User: What chemical problem does this site on the single-stranded DNA-binding protein from Kocuria pose for a 92-residue minibinder?

Target: MAGETVMHVVGRFTADPELRYTADGDAVANFTLATHERYFDKTTKEWVQSAPAFLRCSLWGRKTNAQEAERFAATFTKGCRVIAAVAMKPNAYEKDGVHIEGLRWEVQEIGPTFRFGAFQLTEQTA

Starting binder: SEEEEKEREEEILEEVMKHLKRFARIILEIRLGGKVDEDKLMKRLKRIARTMVEGAKVSKEMAQNIMKRFDKEIRPYIKEVKEELERARRRR

Backbone model:
Amino acid sequence: MAGETVMHVVGRFTADPELRYTADGDAVANFTLATHERYFDKTTKEWVQSAPAFLRCSLWGRKTNAQEAERFAATFTKGCRVIAAVAMKPNAYEKDGVHIEGLRWEVQEIGPTFRFGAFQLTEQTA
Amino acid sequence: SEEEEKEREEEILEEVMKHLKRFARIILEIRLGGKVDEDKLMKRLKRIARTMVEGAKVSKEMAQNIMKRFDKEIRPYIKEVKEELERARRRR
Repeated sequence: MAGETVMHVVGRFTADPELRYTADGDAVANFTLATHERYFDKTTKEWVQSAPAFLRCSLWGRKTNAQEAERFAATFTKGCRVIAAVAMKPNAYEKDGVHIEGLRWEVQEIGPTFRFGAFQLTEQTA
Repeated sequence: SEEEEKEREEEILEEVMKHLKRFARIILEIRLGGKVDEDKLMKRLKRIARTMVEGAKVSKEMAQNIMKRFDKEIRPYIKEVKEELERARRRR
């Protein structure tokens, strides 16, 4: 296995995905997922949700598959709940002469969840 | 040359409009049978257009021309596509 870190996350979009294009014709959808955990508070005897953690994510539609990112950005909007497999990537950059280390998460697979609602598939083949 | 640079900038303008129209059509196709808030869609498309223009590093004049063409063409295109999709839906 490569040394790449991959995890599964469930979360909601904090805003509509932001679609961008590169000069080479690639499309990328940038977005942030809000995630939280639930735990049982033995004192109150209730399940409690933590404050959210935020994951900054990208989904790429390379050259001949730019439509993948386009369909993704058109399908999901703020608040939609998804499950995703994401790969951890370095996101280092320089700002005003200062080196900044960070992380970003590249989507390997992503889909809607239906724990709290239904969704429709587009009609494809008869 | 100056004419070659102008031709390159016109190609960028056409590429920007092509991407915006394609994305708008995808949104409209996905939302078939539901209402699309045109003002919200226009705002989203305008933001994409601005980021493309900034990334392309075109002249200020060309950036203004792209945004003028956006304002002129995109909403009529959205209406045209909505009518096209409505006709297709009724035939089924």

Reply: The binder has to cover a mixed surface. A target strand carries Glu18, Leu19, Arg20 and Tyr21, interleaving charged and hydrophobic side chains, while a neighbouring helix sets the charged Glu70 and Arg71 beside the small Ala73 and Ala74. The binder's first helix lies mainly against that helix, and its second mainly along the strand. All structures and outcomes here are computed, not measured.

User: The starting design is our baseline. What do Ile30Val, Ile48Val and Thr51Ile do to it?

Reply: They are predicted to weaken binding, so the baseline stays. Val30 still touches target Ala74, but Val48 shifts from target Tyr21 to Leu19. Ile51 keeps target Arg20 and, along with binder Arg47, reaches Glu18. Shorter side chains may fit less snugly, and isoleucine offers those charged neighbours no polar partner.

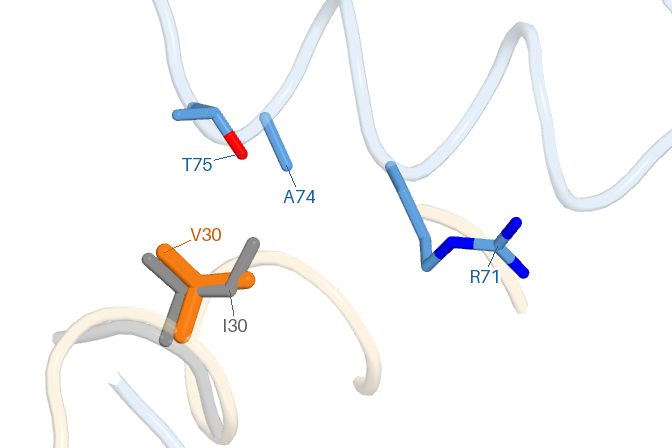
Ile30Val near target Arg71, Ala74 and Thr75, with the old side chain gray, the new one orange and target residues blue. In every panel, a dashed line is a polar contact in that particular model; a bond that most other predictions lack is treated as absent in the text.

User: What about Ile26Arg with Arg44Val?

Reply: This variant is far less likely to bind, by the model, and has no reliable placement. In the baseline, Ile26 rests against target Glu70 and Arg71, and Arg44 hydrogen-bonds to the target backbone at Pro17 and Ala73. Valine's side chain cannot make those bonds, and Arg26 might repel target Arg71. Both are dropped.

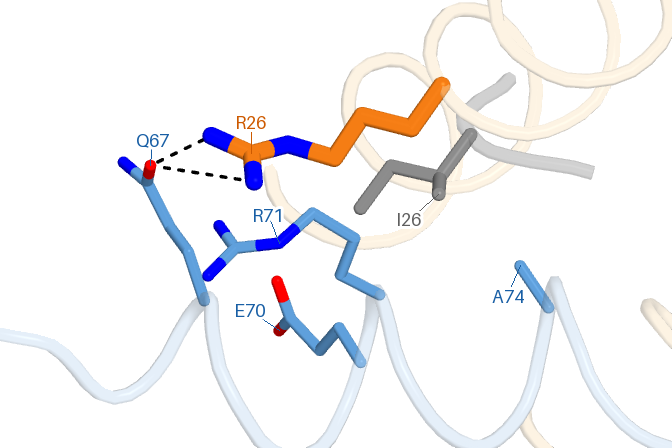
Ile26Arg with target Gln67, Glu70, Arg71 and Ala74.

User: And Arg22Asn with Phe23Asp?

Reply: The modelled interaction gets much weaker, with no dependable docking, and the pair is discarded. Binder Arg22 forms a salt bridge with target Glu70, while Phe23 nestles among target Leu19, Glu70, Ala73 and Ala74. The mutations remove the bridging charge and probably push an acid into a largely nonpolar patch.

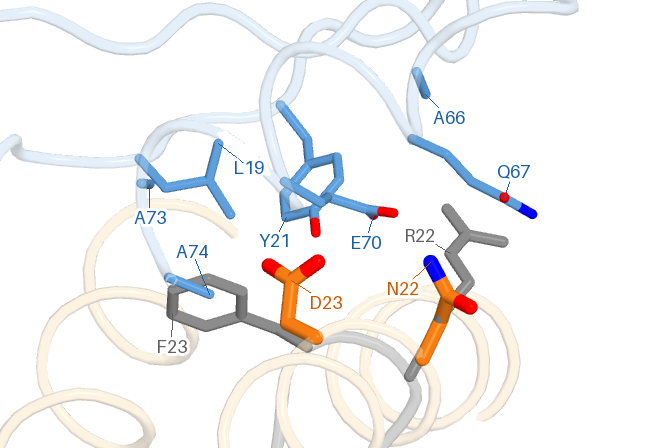
Phe23Asp and Arg22Asn laid onto the earlier design's pose, near target Leu19, Glu70, Ala73 and Ala74.

User: How do Phe23Leu, Arg44Met and Ile48Leu fare?

Reply: They are predicted to diminish binding sharply and are not kept. No clear binding mode emerges. Leucine may underfill the space of the Phe23 ring, methionine cannot replace Arg44's hydrogen bonds, and Leu48 reshapes a side chain that meets target Tyr21. Their separate effects are unknown.

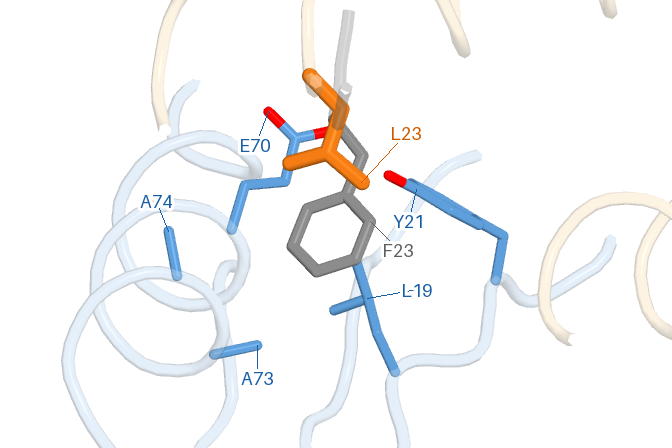
Phe23Leu among target Leu19, Tyr21, Glu70, Ala73 and Ala74.

User: What happens with Ile27Leu and Arg31Ala?

Reply: Predicted binding is about the same, and the baseline stands. Leu27 covers target Ala74 as isoleucine does. Ala31 gives up the hydrogen bond to that residue's backbone, while binder Arg22 gains contact with target Gln67. The bond from Arg31 seems dispensable in this setting.

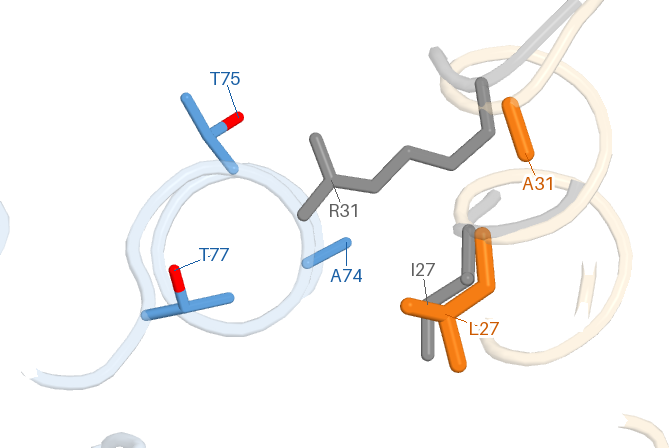
Ile27Leu and Arg31Ala beside target Ala74, Thr75 and Thr77.

User: What of Lys40His and Arg44His?

Reply: By the model, the binder becomes much less likely to bind and finds no convincing position, so neither stays. Lys40 only grazes target Asp16, whereas Arg44 bonds to the target backbone. Histidine is shorter and mostly uncharged, so it may fall short at position 44, though losing both positive charges could also matter.

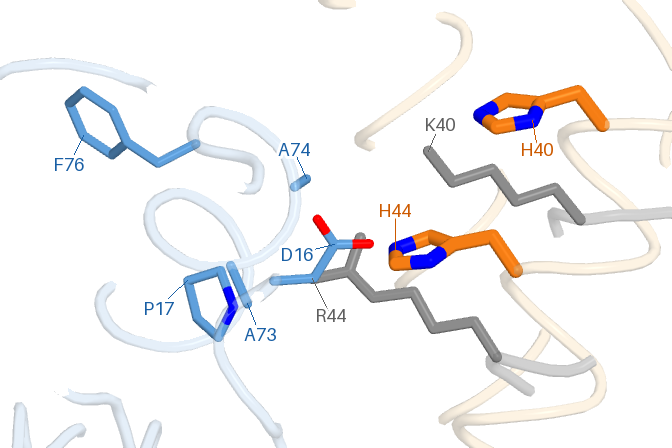
Arg44His and Lys40His near target Asp16, Pro17 and Ala73.

User: What do Leu32Gly and Thr51Glu do?

Reply: They are predicted to strengthen binding greatly, and both enter the baseline. Where Thr51 simply leans on target Arg20, Glu51 forms a salt bridge with it. Binder Arg22 also picks up target Gln67, while Ile30 leaves Ala74. The new charge pair is the likeliest explanation, but Gly32, in a loop with no lasting target contact before or after, could help by easing the turn.

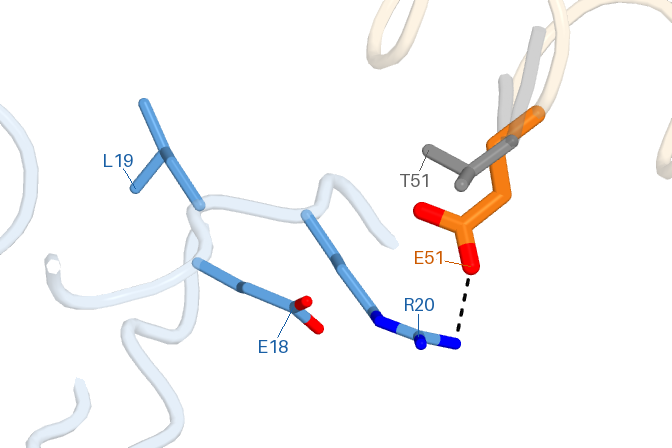
Thr51Glu opposite target Glu18, Leu19 and Arg20.

User: On that baseline, what about His19Asn, Ala56His and Asp71Glu?

Reply: The modelled interaction gets stronger, and all three are carried forward. Asn19 lies against target Tyr21 just as histidine does, and binder Ile26 now also reaches target Gln67. Binder positions 56 and 71 make no consistent target contact in either form. The contacts do not clearly explain the gain.

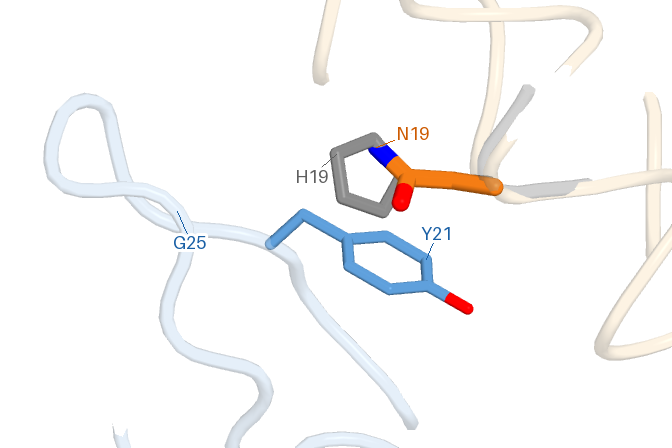
His19Asn near target Tyr21 and Gly25.

User: And Arg47His with Glu51Asp?

Reply: There is little change in predicted binding, so the baseline holds. In that baseline, Arg47 forms a salt bridge with target Glu18, and His47 substitutes a hydrogen bond. Asp51 preserves the bridge to target Arg20. Both target charges keep a partner, which may be why the shorter side chains are tolerated.

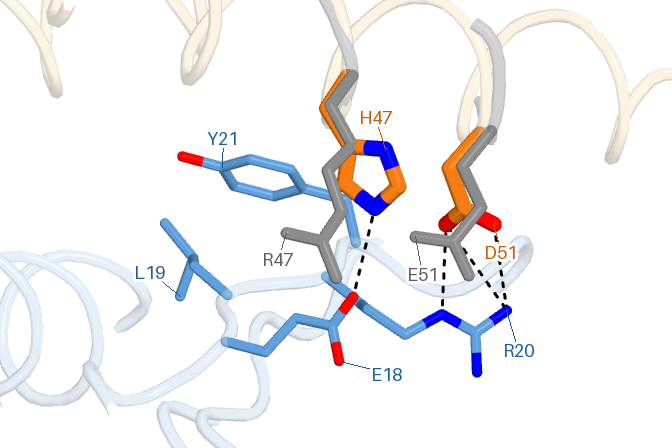
Glu51Asp and Arg47His along target Glu18, Leu19, Arg20 and Tyr21.

User: How about Arg22Thr and Arg31Ser?

Reply: This pair is predicted to diminish binding and is set aside. Thr22 still touches target Gln67 but loses Glu70 and its salt bridge. Ser31 loses the baseline's hydrogen bonds to the target backbone at Ala74 and Thr75, although binder Ile30 regains Ala74. Since Arg31Ala was tolerated earlier, the missing bridge is the likelier cause.

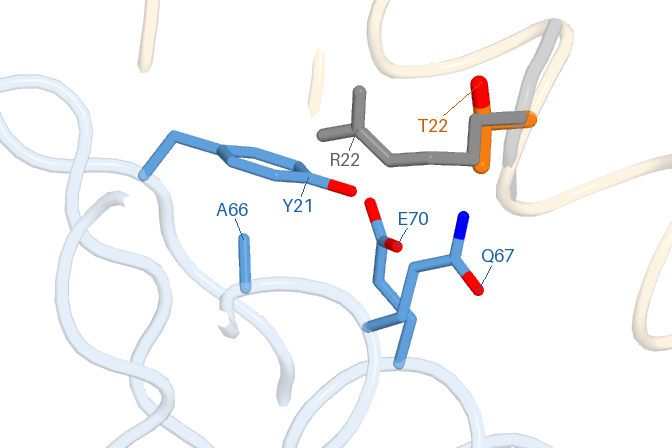
Arg22Thr near target Gln67 and Glu70.

User: What comes of Arg44Lys and Met52Tyr?

Reply: The modelled interaction is roughly as strong as before, and neither is adopted. Lys44 does not sustain arginine's backbone bonds, binder Phe23 loses target Ala74, and binder Arg31 loses Thr75. However, Tyr52 extends methionine's contact with target Tyr21 to Thr22, and binder Leu20 joins it on Tyr21. These gains may offset the losses, or positive charge at 44 may be enough.

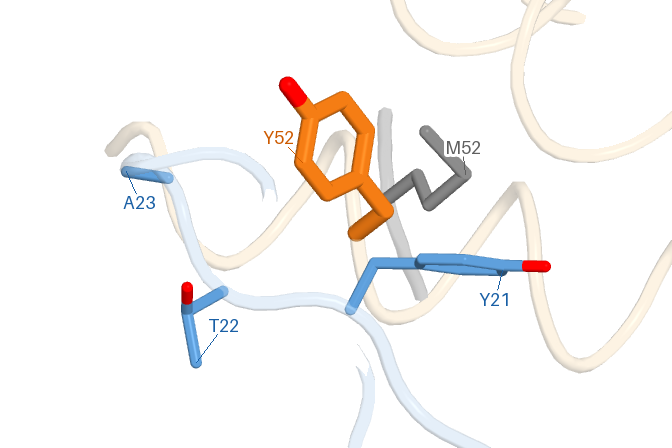
Met52Tyr beside target Tyr21, Thr22 and Ala23.

User: What about Asn19His, Arg31Lys and Glu51Ile?

Reply: The result is less likely to bind, by the model, so the baseline remains. His19 still meets target Tyr21, while Lys31 only brushes target Ala74 and Thr77, without arginine's backbone bonds. Ile51 touches target Arg20 but cannot pair with its charge, a plausible part of the cost.

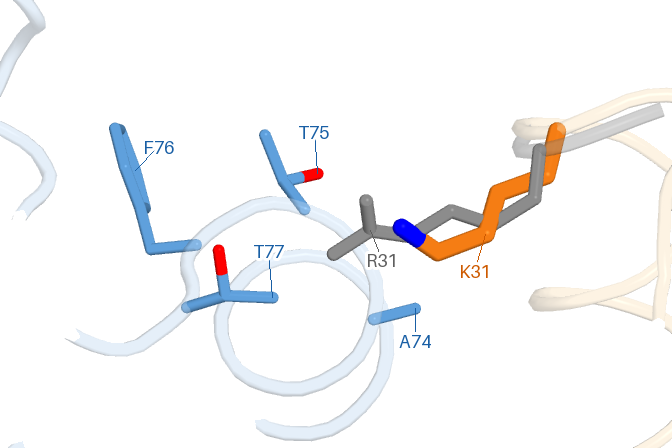
Arg31Lys near target Ala74, Thr75, Phe76 and Thr77.

User: And Arg22Asp with Arg47Trp?

Reply: Together they are predicted to weaken binding greatly, and both are dropped. Asp22 hardly reaches target Glu70 and probably repels it. Trp47 lies against target Glu18 with no salt bridge, and binder Ile26 loses target Gln67. Both target glutamates lose their arginine partners.

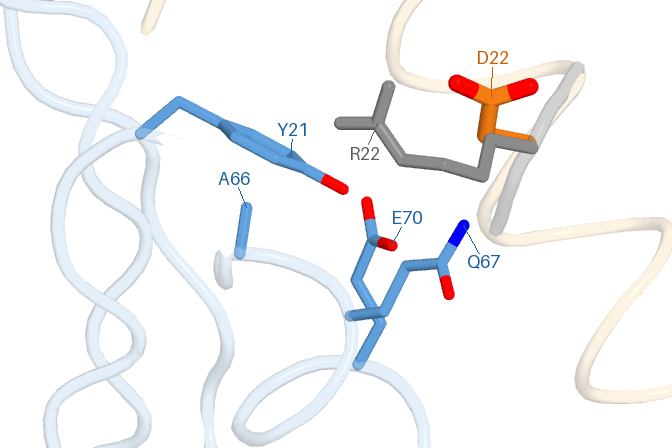
Arg22Asp near target Gln67 and Glu70.

User: What do Ile26Leu and Met52Arg change?

Reply: Predicted binding hardly moves, so the baseline is retained. Leu26 keeps target Glu70 and Arg71 but lets go of Gln67, and binder Arg31 loses its bond to target Thr75. Arg52 stays on target Tyr21 and adds Ala23, its long stem perhaps standing in for methionine.

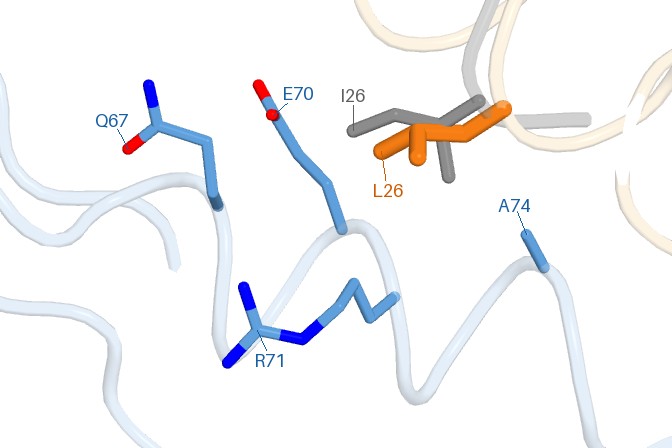
Ile26Leu with target Gln67, Glu70, Arg71 and Ala74.

User: How does Phe23Pro with Arg31Lys turn out?

Reply: The modelled interaction becomes far weaker, no trustworthy arrangement is found, and neither is kept. Proline removes the ring lying between target Leu19 and Ala74 and probably distorts the binder's first helix. Lys31 also puts arginine's backbone bonds at risk, but an earlier variant carrying it still docked, which points toward proline.

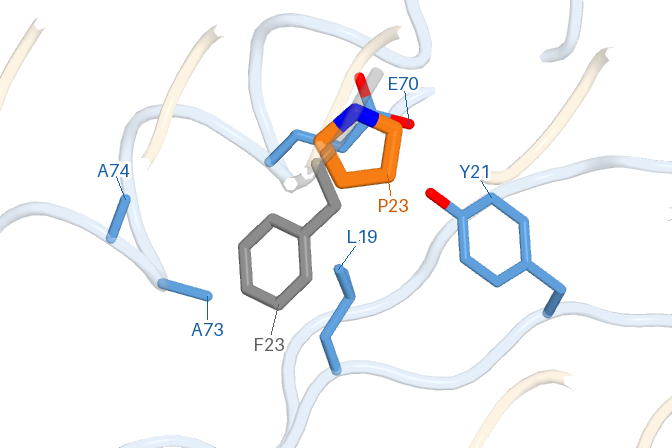
Phe23Pro among target Leu19, Glu70, Ala73 and Ala74.

User: What about Asn19His, Glu51Asn and Lys82Met?

Reply: They are predicted to weaken binding, leaving the baseline in place. Neutral Asn51 only skims target Glu18 and Arg20, and the salt bridge disappears. His19 keeps target Tyr21, and position 82, in the third helix, remains out of steady contact. Binder Ile26 loses target Gln67 and Glu70, while Ile30 gains Ala74. Both rounds that neutralize Glu51 also restore His19, so those effects cannot be separated.

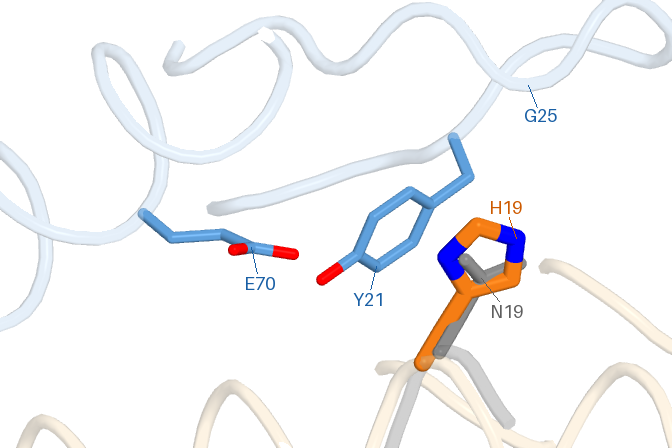
Asn19His near target Tyr21, Gly25 and Glu70.

User: And Phe23Met with Arg47His?

Reply: The model makes this variant less likely to bind, and it is not adopted. Met23 retains target Leu19, Glu70 and Ala73 but misses Ala74, which binder Ile30 now touches. His47 trades the salt bridge with target Glu18 for a glancing contact. Methionine may fill the patch less well than a ring, though histidine could share the cost.

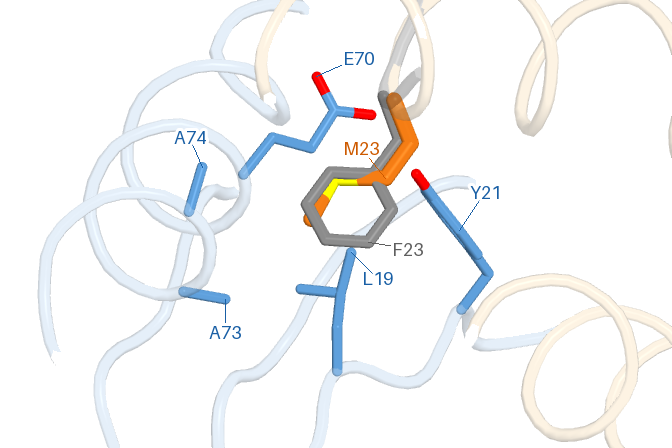
Phe23Met among target Leu19, Glu70, Ala73 and Ala74.

User: Which design comes out best overall?

Reply: The baseline from round eight, carrying His19Asn, Leu32Gly, Thr51Glu, Ala56His and Asp71Glu. It is far more likely to bind than the start, by the model, and its interface is predicted with confidence.

Final binder: SEEEEKEREEEILEEVMKNLKRFARIILEIRGGGKVDEDKLMKRLKRIAREMVEGHKVSKEMAQNIMKRFEKEIRPYIKEVKEELERARRRR

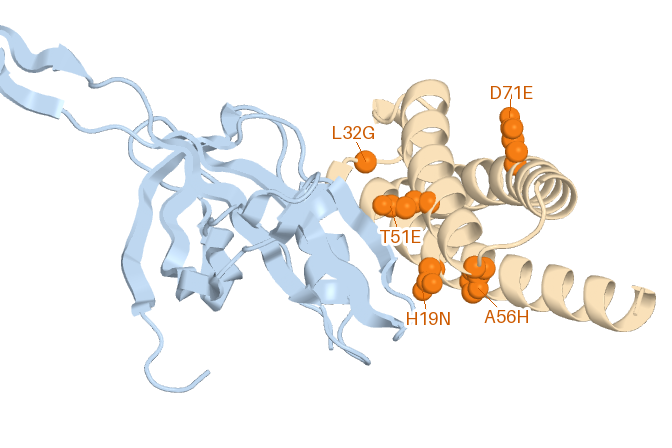
The whole final complex, with the target pale blue, the binder pale orange and side chains that differ from the start as orange spheres.

User: So what does this target want from a binder?

Reply: The predictions favor a hydrophobic centre flanked by matched charges, though every round combines mutations, so individual roles are inferred. At the centre, binder Phe23 spans target Leu19 and the helix around Ala73, supported by isoleucine or leucine at 26 and 27 and by Ile48 on the target strand. Around it, the model prefers an acid at 51 for target Arg20, arginine at 22 for target Glu70, and arginine at 47 for target Glu18, where histidine is tolerated in one of two settings.

Position 44 appears to suit a long, positive side chain, with arginine bonding to the target backbone. Beside target Tyr21, position 52 accepts methionine, tyrosine or arginine, and the best design has asparagine at 19. Arg31's backbone bonds look less essential.

The predictions argue against replacing Phe23, especially with aspartate or proline, against neutral side chains at 22, 44 or 51, and against placing like charges face to face, as with Asp22 opposite target Glu70.